The starting design is a nanobody set against a response regulator receiver domain-containing protein from Pseudomonadota. All structures and outcomes here are computed predictions, untested by experiment.

Target: MTAAPKRLEGRTVLVVEDNAEIAFELASILEEAGAAVVGPVASVQSAYDQMGDRAIETALLDVTLRNNETAFPLADALAAQRIPFVFISGQSSALMPPRYRDRAFLNKPYKSEEVIEVVLASLQAGTSPD

Starting nanobody: EVQLVESGGGLVQAGGSLRLSCAASGRTDSIFYIGWFRQAPGKERTFVARINWLRGSTYYADSVKGRFTISRDNAKNTVYLQMNSLKPEDTAIYYCAALSRDNIDFGYSYWGQGTQVTVSS

Here is the predicted structure of the unmutated complex.
Amino acid sequence: MTAAPKRLEGRTVLVVEDNAEIAFELASILEEAGAAVVGPVASVQSAYDQMGDRAIETALLDVTLRNNETAFPLADALAAQRIPFVFISGQSSALMPPRYRDRAFLNKPYKSEEVIEVVLASLQAGTSPD
Amino acid sequence: EVQLVESGGGLVQAGGSLRLSCAASGRTDSIFYIGWFRQAPGKERTFVARINWLRGSTYYADSVKGRFTISRDNAKNTVYLQMNSLKPEDTAIYYCAALSRDNIDFGYSYWGQGTQVTVSS
Repeated sequence: MTAAPKRLEGRTVLVVEDNAEIAFELASILEEAGAAVVGPVASVQSAYDQMGDRAIETALLDVTLRNNETAFPLADALAAQRIPFVFISGQSSALMPPRYRDRAFLNKPYKSEEVIEVVLASLQAGTSPD
Repeated sequence: EVQLVESGGGLVQAGGSLRLSCAASGRTDSIFYIGWFRQAPGKERTFVARINWLRGSTYYADSVKGRFTISRDNAKNTVYLQMNSLKPEDTAIYYCAALSRDNIDFGYSYWGQGTQVTVSS
């Protein structure tokens, strides 16, 4: 059997999500699609630690993390490095800071295909939408 | 809740091979990743490789890609690290570790006691 490469084959994706069930489900979805997952991690600091050891090509960032932390400082750092990312939210994108109100996001609840599609879109655009 | 026991370490000449084993017991249904780490004398512990417990996907540190292979035997709850083309810089205590699905910090919370690998020139 000659199979096409998996849709995310060879791509490196950071996952930042403090809900363990969601984080590990995302990691499994991405890995089954061929991606190398950095993390998953539950905090901005753990994300920085993981990124120090390797390059990432895109990221899935939950907007709210535990201990009153948000993913916005990490998003700012990724934007400064021109690394694309997609926010994951259970709330409307209108509640985002103005600088991120037009960014692509993945609404909860989502299906596995939606995860793959949003990651592919982020990679093919080369940057998050302006 | 998860117990891990490493075996298979020893002394080997440069260019040789070893196969390490990591036997898991206890709440193995909670395991998401099994990873191998190593610690050389006077150095910090560093990542070597990991495998997704249920799905089998693997990830390797750059320093071992192409030389080491991580695999699993689900029937035996055992993960293996096949180490080929060994170099003196691979000398270290090798630890296996488990990352549990229910660990709120997503860290490797369960560790074996380690097995010594010594590569002579």

Numbering runs sequentially along each chain, without an antibody scheme. Swaps are always in the binder, and target residues are marked as such.

The binder lies against a target helix. F32 in CDR1 rests on target F24 and A27, while Y33 joins CDR2's R50, N52 and S57 around target E31. R55 pairs with target E32. In CDR3, L99 meets target F24, F106 fits between the helix and the target's P40–A42 loop, and I104 and D105 engage target R66.

## Trial 1

Is predicted binding preserved, improved, or reduced following Y33L and D105F?

Result: Reduced. The model cannot place this variant confidently. Leucine cannot make Y33's hydrogen bond to target E31, and phenylalanine cannot form D105's salt bridge with target R66. Either loss could be responsible.

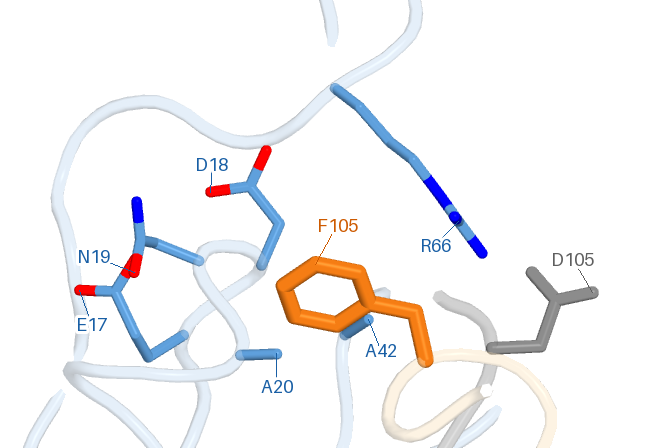
D105F near target A42 and R66, overlaid on the parent's pose, with the old side chain gray, the new orange and target residues blue. Dashes in these pictures mark polar contacts in a single prediction; the text goes by what most predictions agree on, which may be fewer bonds.

## Trial 2

Does the L99G variant represent a predicted improvement in binding?

Result: No, a regression. L99 packs against target F24, and with glycine no reliable pose emerges. Removing that hydrophobic contact, or loosening CDR3, may be the cause.

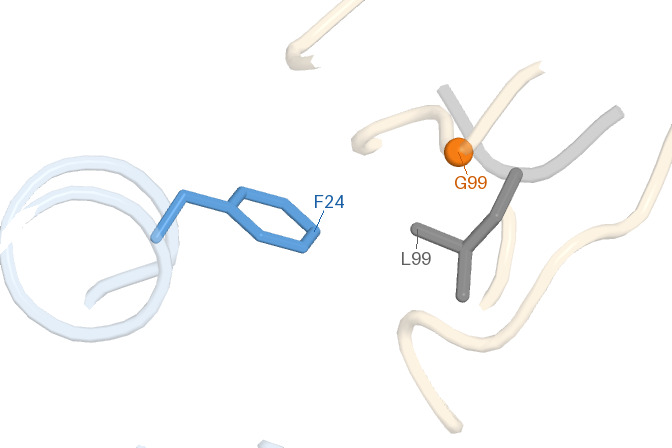
L99G beside target F24.

## Trial 3

Are Y33Q and R55E predicted to improve binding?

Result: No, they make it worse. The pose becomes uncertain. Glutamine lacks the ring that lies against target E31, and R55E replaces a salt bridge to target E32 with potential repulsion. Their effects cannot be separated.

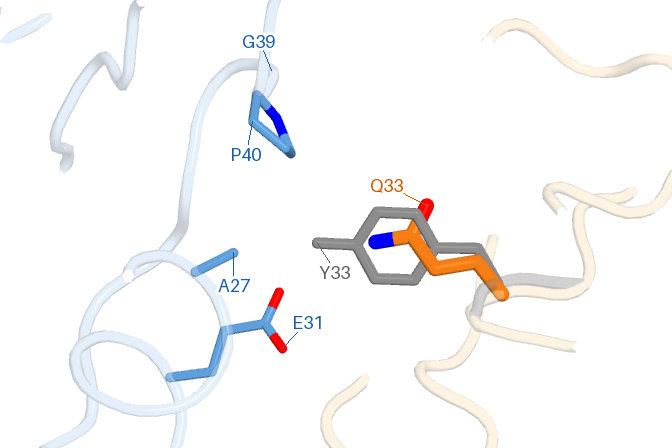
Y33Q near target A27 and E31, overlaid on the parent's pose.

## Trial 4

Is predicted binding preserved, improved, or reduced following Y33W?

Result: Reduced. This swap alone leaves the placement in doubt. Tryptophan is aromatic but bulkier and has no hydroxyl, suggesting that target E31 suits tyrosine's particular shape and hydrogen bond.

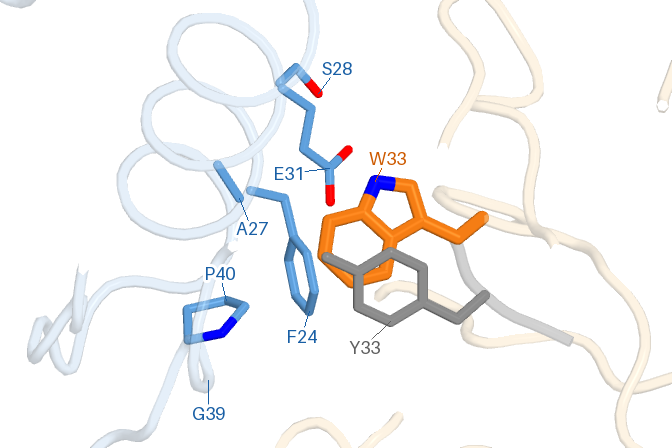
Y33W near target A27, E31 and P40.

## Trial 5

Does the F32I variant represent a predicted improvement?

Result: No, a regression. No dependable pose is found. Isoleucine is still hydrophobic, but its shorter, branched side chain probably covers target F24 and A27 less well than a flat ring.

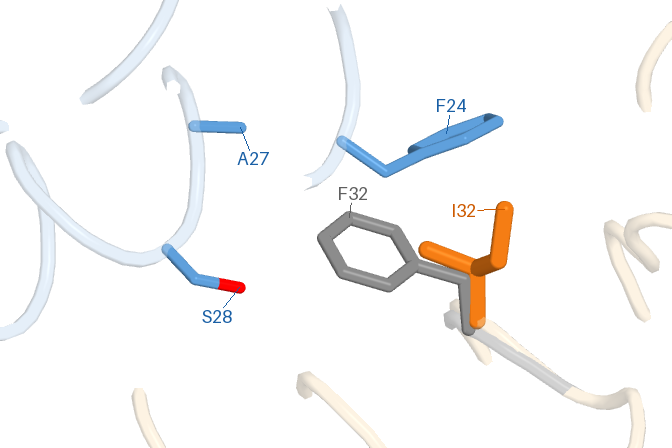
F32I beside target F24 and A27, overlaid on the parent's pose.

## Trial 6

Are F32V and F106I expected to improve binding?

Result: No, they make it worse. Smaller, branched side chains replace both rings flanking target F24, and the docking becomes unclear. Trial 5 makes F32V a plausible cause, but F106I's share is unknown.

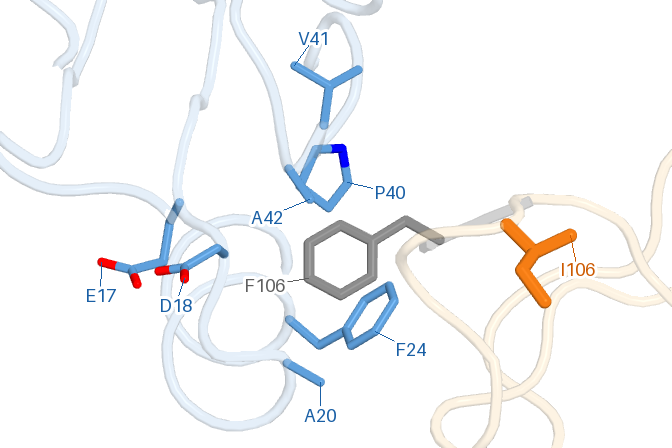
F106I near target A20, F24 and P40, overlaid on the parent's pose.

## Trial 7

Is predicted binding preserved, improved, or reduced following Y33E and S100I?

Result: Reduced. The variant has no trustworthy placement. Y33E puts an acid where tyrosine bonds to the acidic target E31. S100, in CDR3, only grazes target F24, so Y33E is the likelier cause, though it is not isolated.

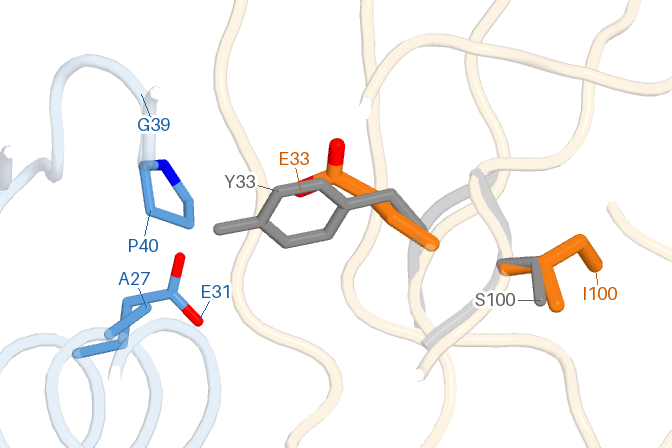
The Y33E, S100I variant near target E31, overlaid on the parent's pose.

## Trial 8

Does the Y33S, Y59G variant represent a predicted improvement?

Result: No, a regression. The model settles on no clear pose. Serine keeps a hydroxyl but is probably too short to reach target E31. Y59G also removes a CDR2 ring that brushes target A36 and R54, and may contribute.

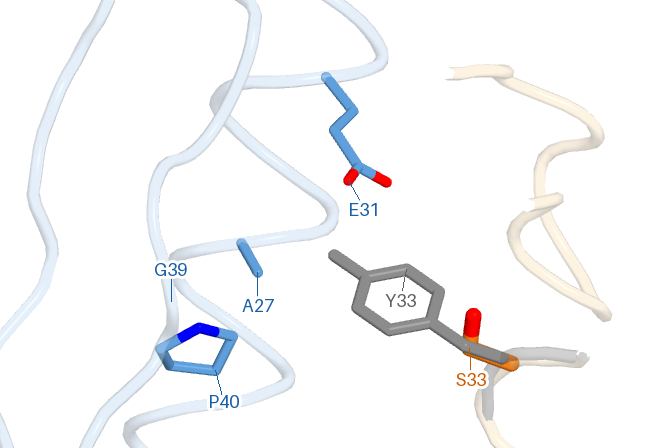
Y33S near target E31, overlaid on the parent's pose.

## Trial 9

Are S57K and F106Q predicted to improve binding?

Result: No, they make it worse. The binder's position becomes unreliable. A long lysine replaces the serine bonded to target E31, while glutamine brings a polar group to the largely hydrophobic patch around target F24 and P40. Either could be at fault.

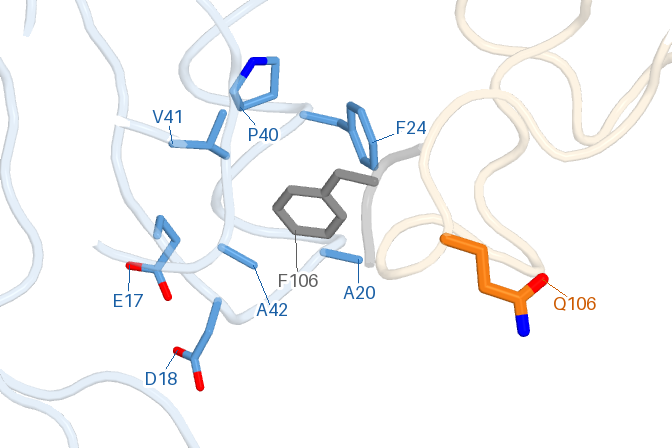
F106Q near target A20, F24 and P40, overlaid on the parent's pose.

## Trial 10

Is predicted binding preserved, improved, or reduced following S57F and N103D?

Result: Improved, by a large margin. F57 trades serine's hydrogen bond for packing on target E31 and E32, plausibly along their nonpolar stems. CDR3 position 103 has no consistent target contact before or after. That points toward S57F without isolating it, and both swaps enter the parent sequence.

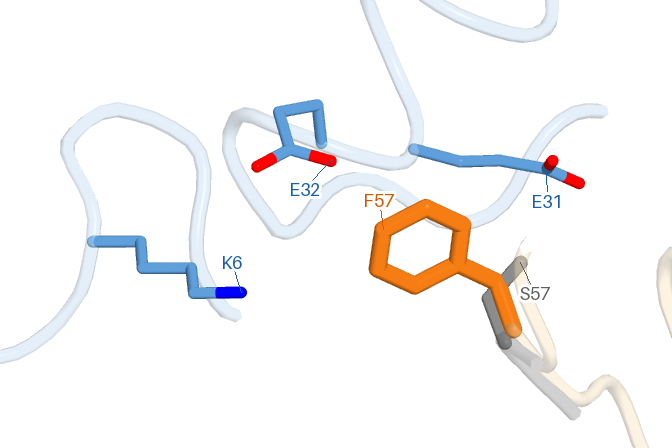
S57F beside target K6, E31 and E32.

## Trial 11

Does the F32H, D105G variant represent a predicted improvement?

Result: No, a large regression. Confidence in the pose is lost. Histidine offers target F24 and A27 a smaller, more polar ring. Glycine removes the side chain of D105, which in this parent rests on target A42. Both may matter.

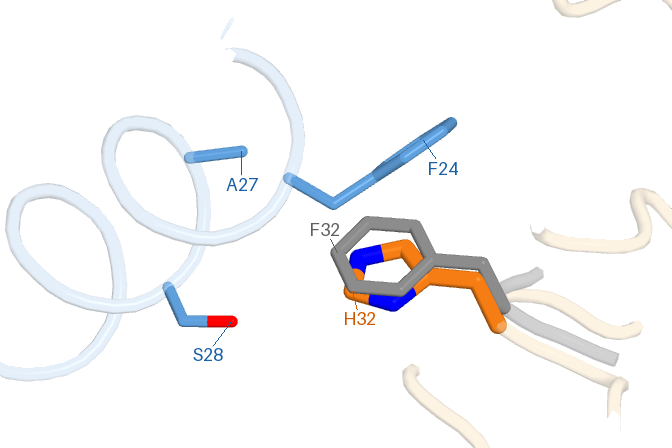
F32H beside target F24 and A27.

## Trial 12

Are Y59F and F106L expected to improve binding?

Result: Yes. F106 holds no stable contact in this parent, whereas L106 nestles against target A20, A23, F24, P40, V41 and A42. F59 keeps the packing on target A36 and R54 but loses the hydrogen bond to the latter. A better leucine fit may explain the gain, though neither swap is tried alone. Both join the parent sequence.

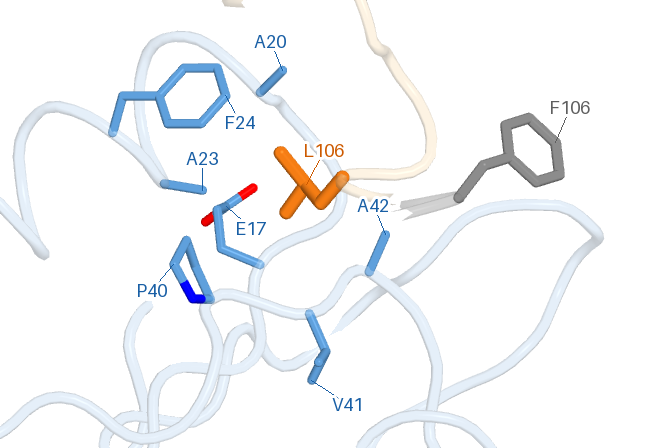
F106L among target A20, F24 and P40, with the old binder overlaid on the new pose.

## Trial 13

Is predicted binding preserved, improved, or reduced following R55V and D105S?

Result: Greatly reduced. V55 loses the salt bridge to target E32 and gains no lasting contact. Position 105 only skims target A42 and R66 with either side chain, so the lost charge pair is the likelier explanation.

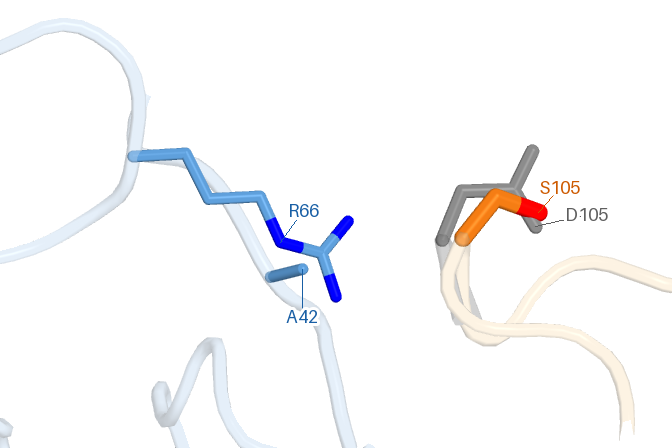
D105S near target A42 and R66.

## Trial 14

Does the F57N variant represent a predicted improvement?

Result: No, a large regression. Asparagine still touches target E31 but loses the packing on target E32. This single swap shows that F57 matters in the modelled interface, probably because its broad ring spans both glutamates.

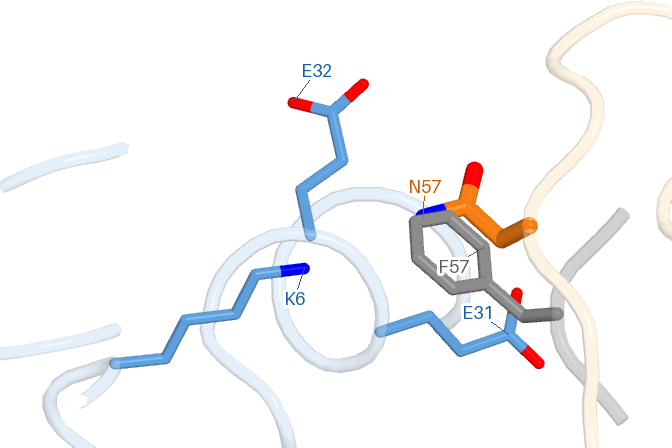
F57N beside target E31 and E32.

## Trial 15

Are Y33V and F57I predicted to improve binding?

Result: No, they make it far worse. No convincing pose remains. The pair removes both rings that lie on target E31, along with tyrosine's hydrogen bond. Branched hydrophobic side chains seem inadequate at one or both positions.

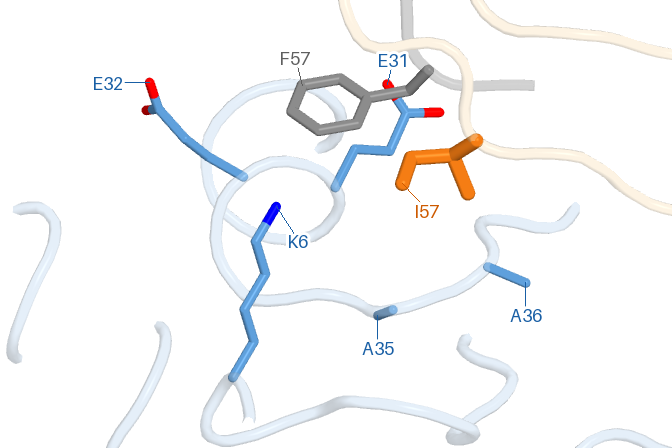
F57I near target E31, E32 and A36.

## Trial 16

Is predicted binding preserved, improved, or reduced following F32I and Y33R?

Result: Sharply reduced. The model again fails to place the binder firmly. Arginine could in principle pair with target E31, but it does not offset losing both CDR1 rings. F32I is unfavorable alone in trial 5, so Y33R's own effect remains unclear.

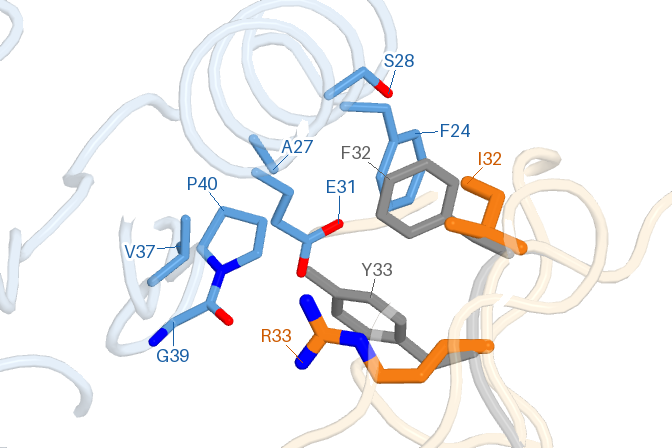
F32I and Y33R near target F24 and E31, overlaid on the parent's pose.

## Trial 17

Does the G107Q variant represent a predicted improvement?

Result: Yes, an improvement. G107 in CDR3 makes no regular contact, while glutamine reaches target S46 with a hydrogen bond, the likely source of the gain. Elsewhere, F59 picks up target V38 and the binder's R101 leaves target F24. The swap is kept.

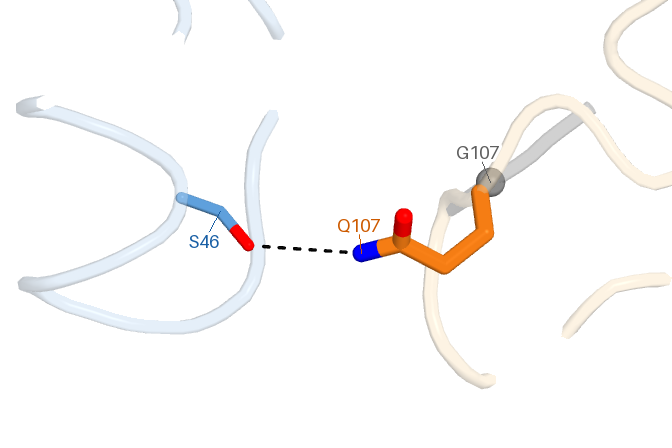
G107Q beside target S46.

## What this target wants

The best design carries S57F, Y59F, N103D, F106L and G107Q. Its modelled interface is confident, and it is predicted to bind far better than the starting design.

Best design: EVQLVESGGGLVQAGGSLRLSCAASGRTDSIFYIGWFRQAPGKERTFVARINWLRGFTFYADSVKGRFTISRDNAKNTVYLQMNSLKPEDTAIYYCAALSRDDIDLQYSYWGQGTQVTVSS

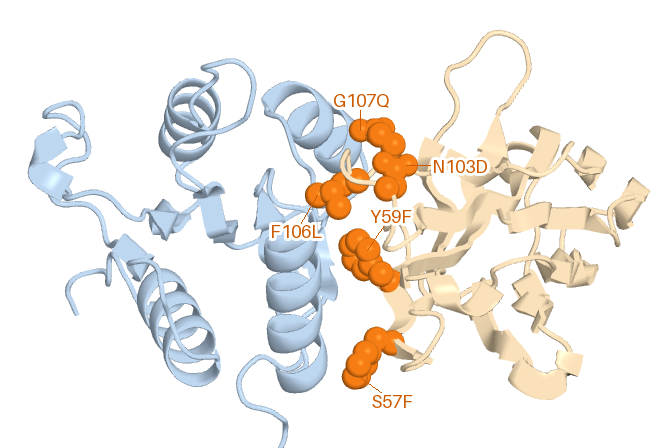
The whole final complex, with the target pale blue, the binder pale orange and side chains that differ from the start as orange spheres.

The predictions favor hydrophobic cover around target F24: phenylalanine at binder position 32, leucine at 99 and, on evidence from a paired swap, leucine at 106. At target E31 and E32, they favor tyrosine at 33 and phenylalanine at 57, alongside salt bridges from R50 and R55 and a hydrogen bond from N52. R50 and N52 are never varied, so their support comes from the structure alone.

Around this core, Q107 supplies a favorable hydrogen bond to target S46, F59 rests on the target strand bearing A36 and V38, and D105 pairs with target R66, although that contact varies between designs.

The predictions argue against replacing F32 or Y33, stripping L99 to glycine, or exchanging F57 for a small polar residue. Removing R55's positive charge also looks unfavorable, though it is only tried alongside other swaps.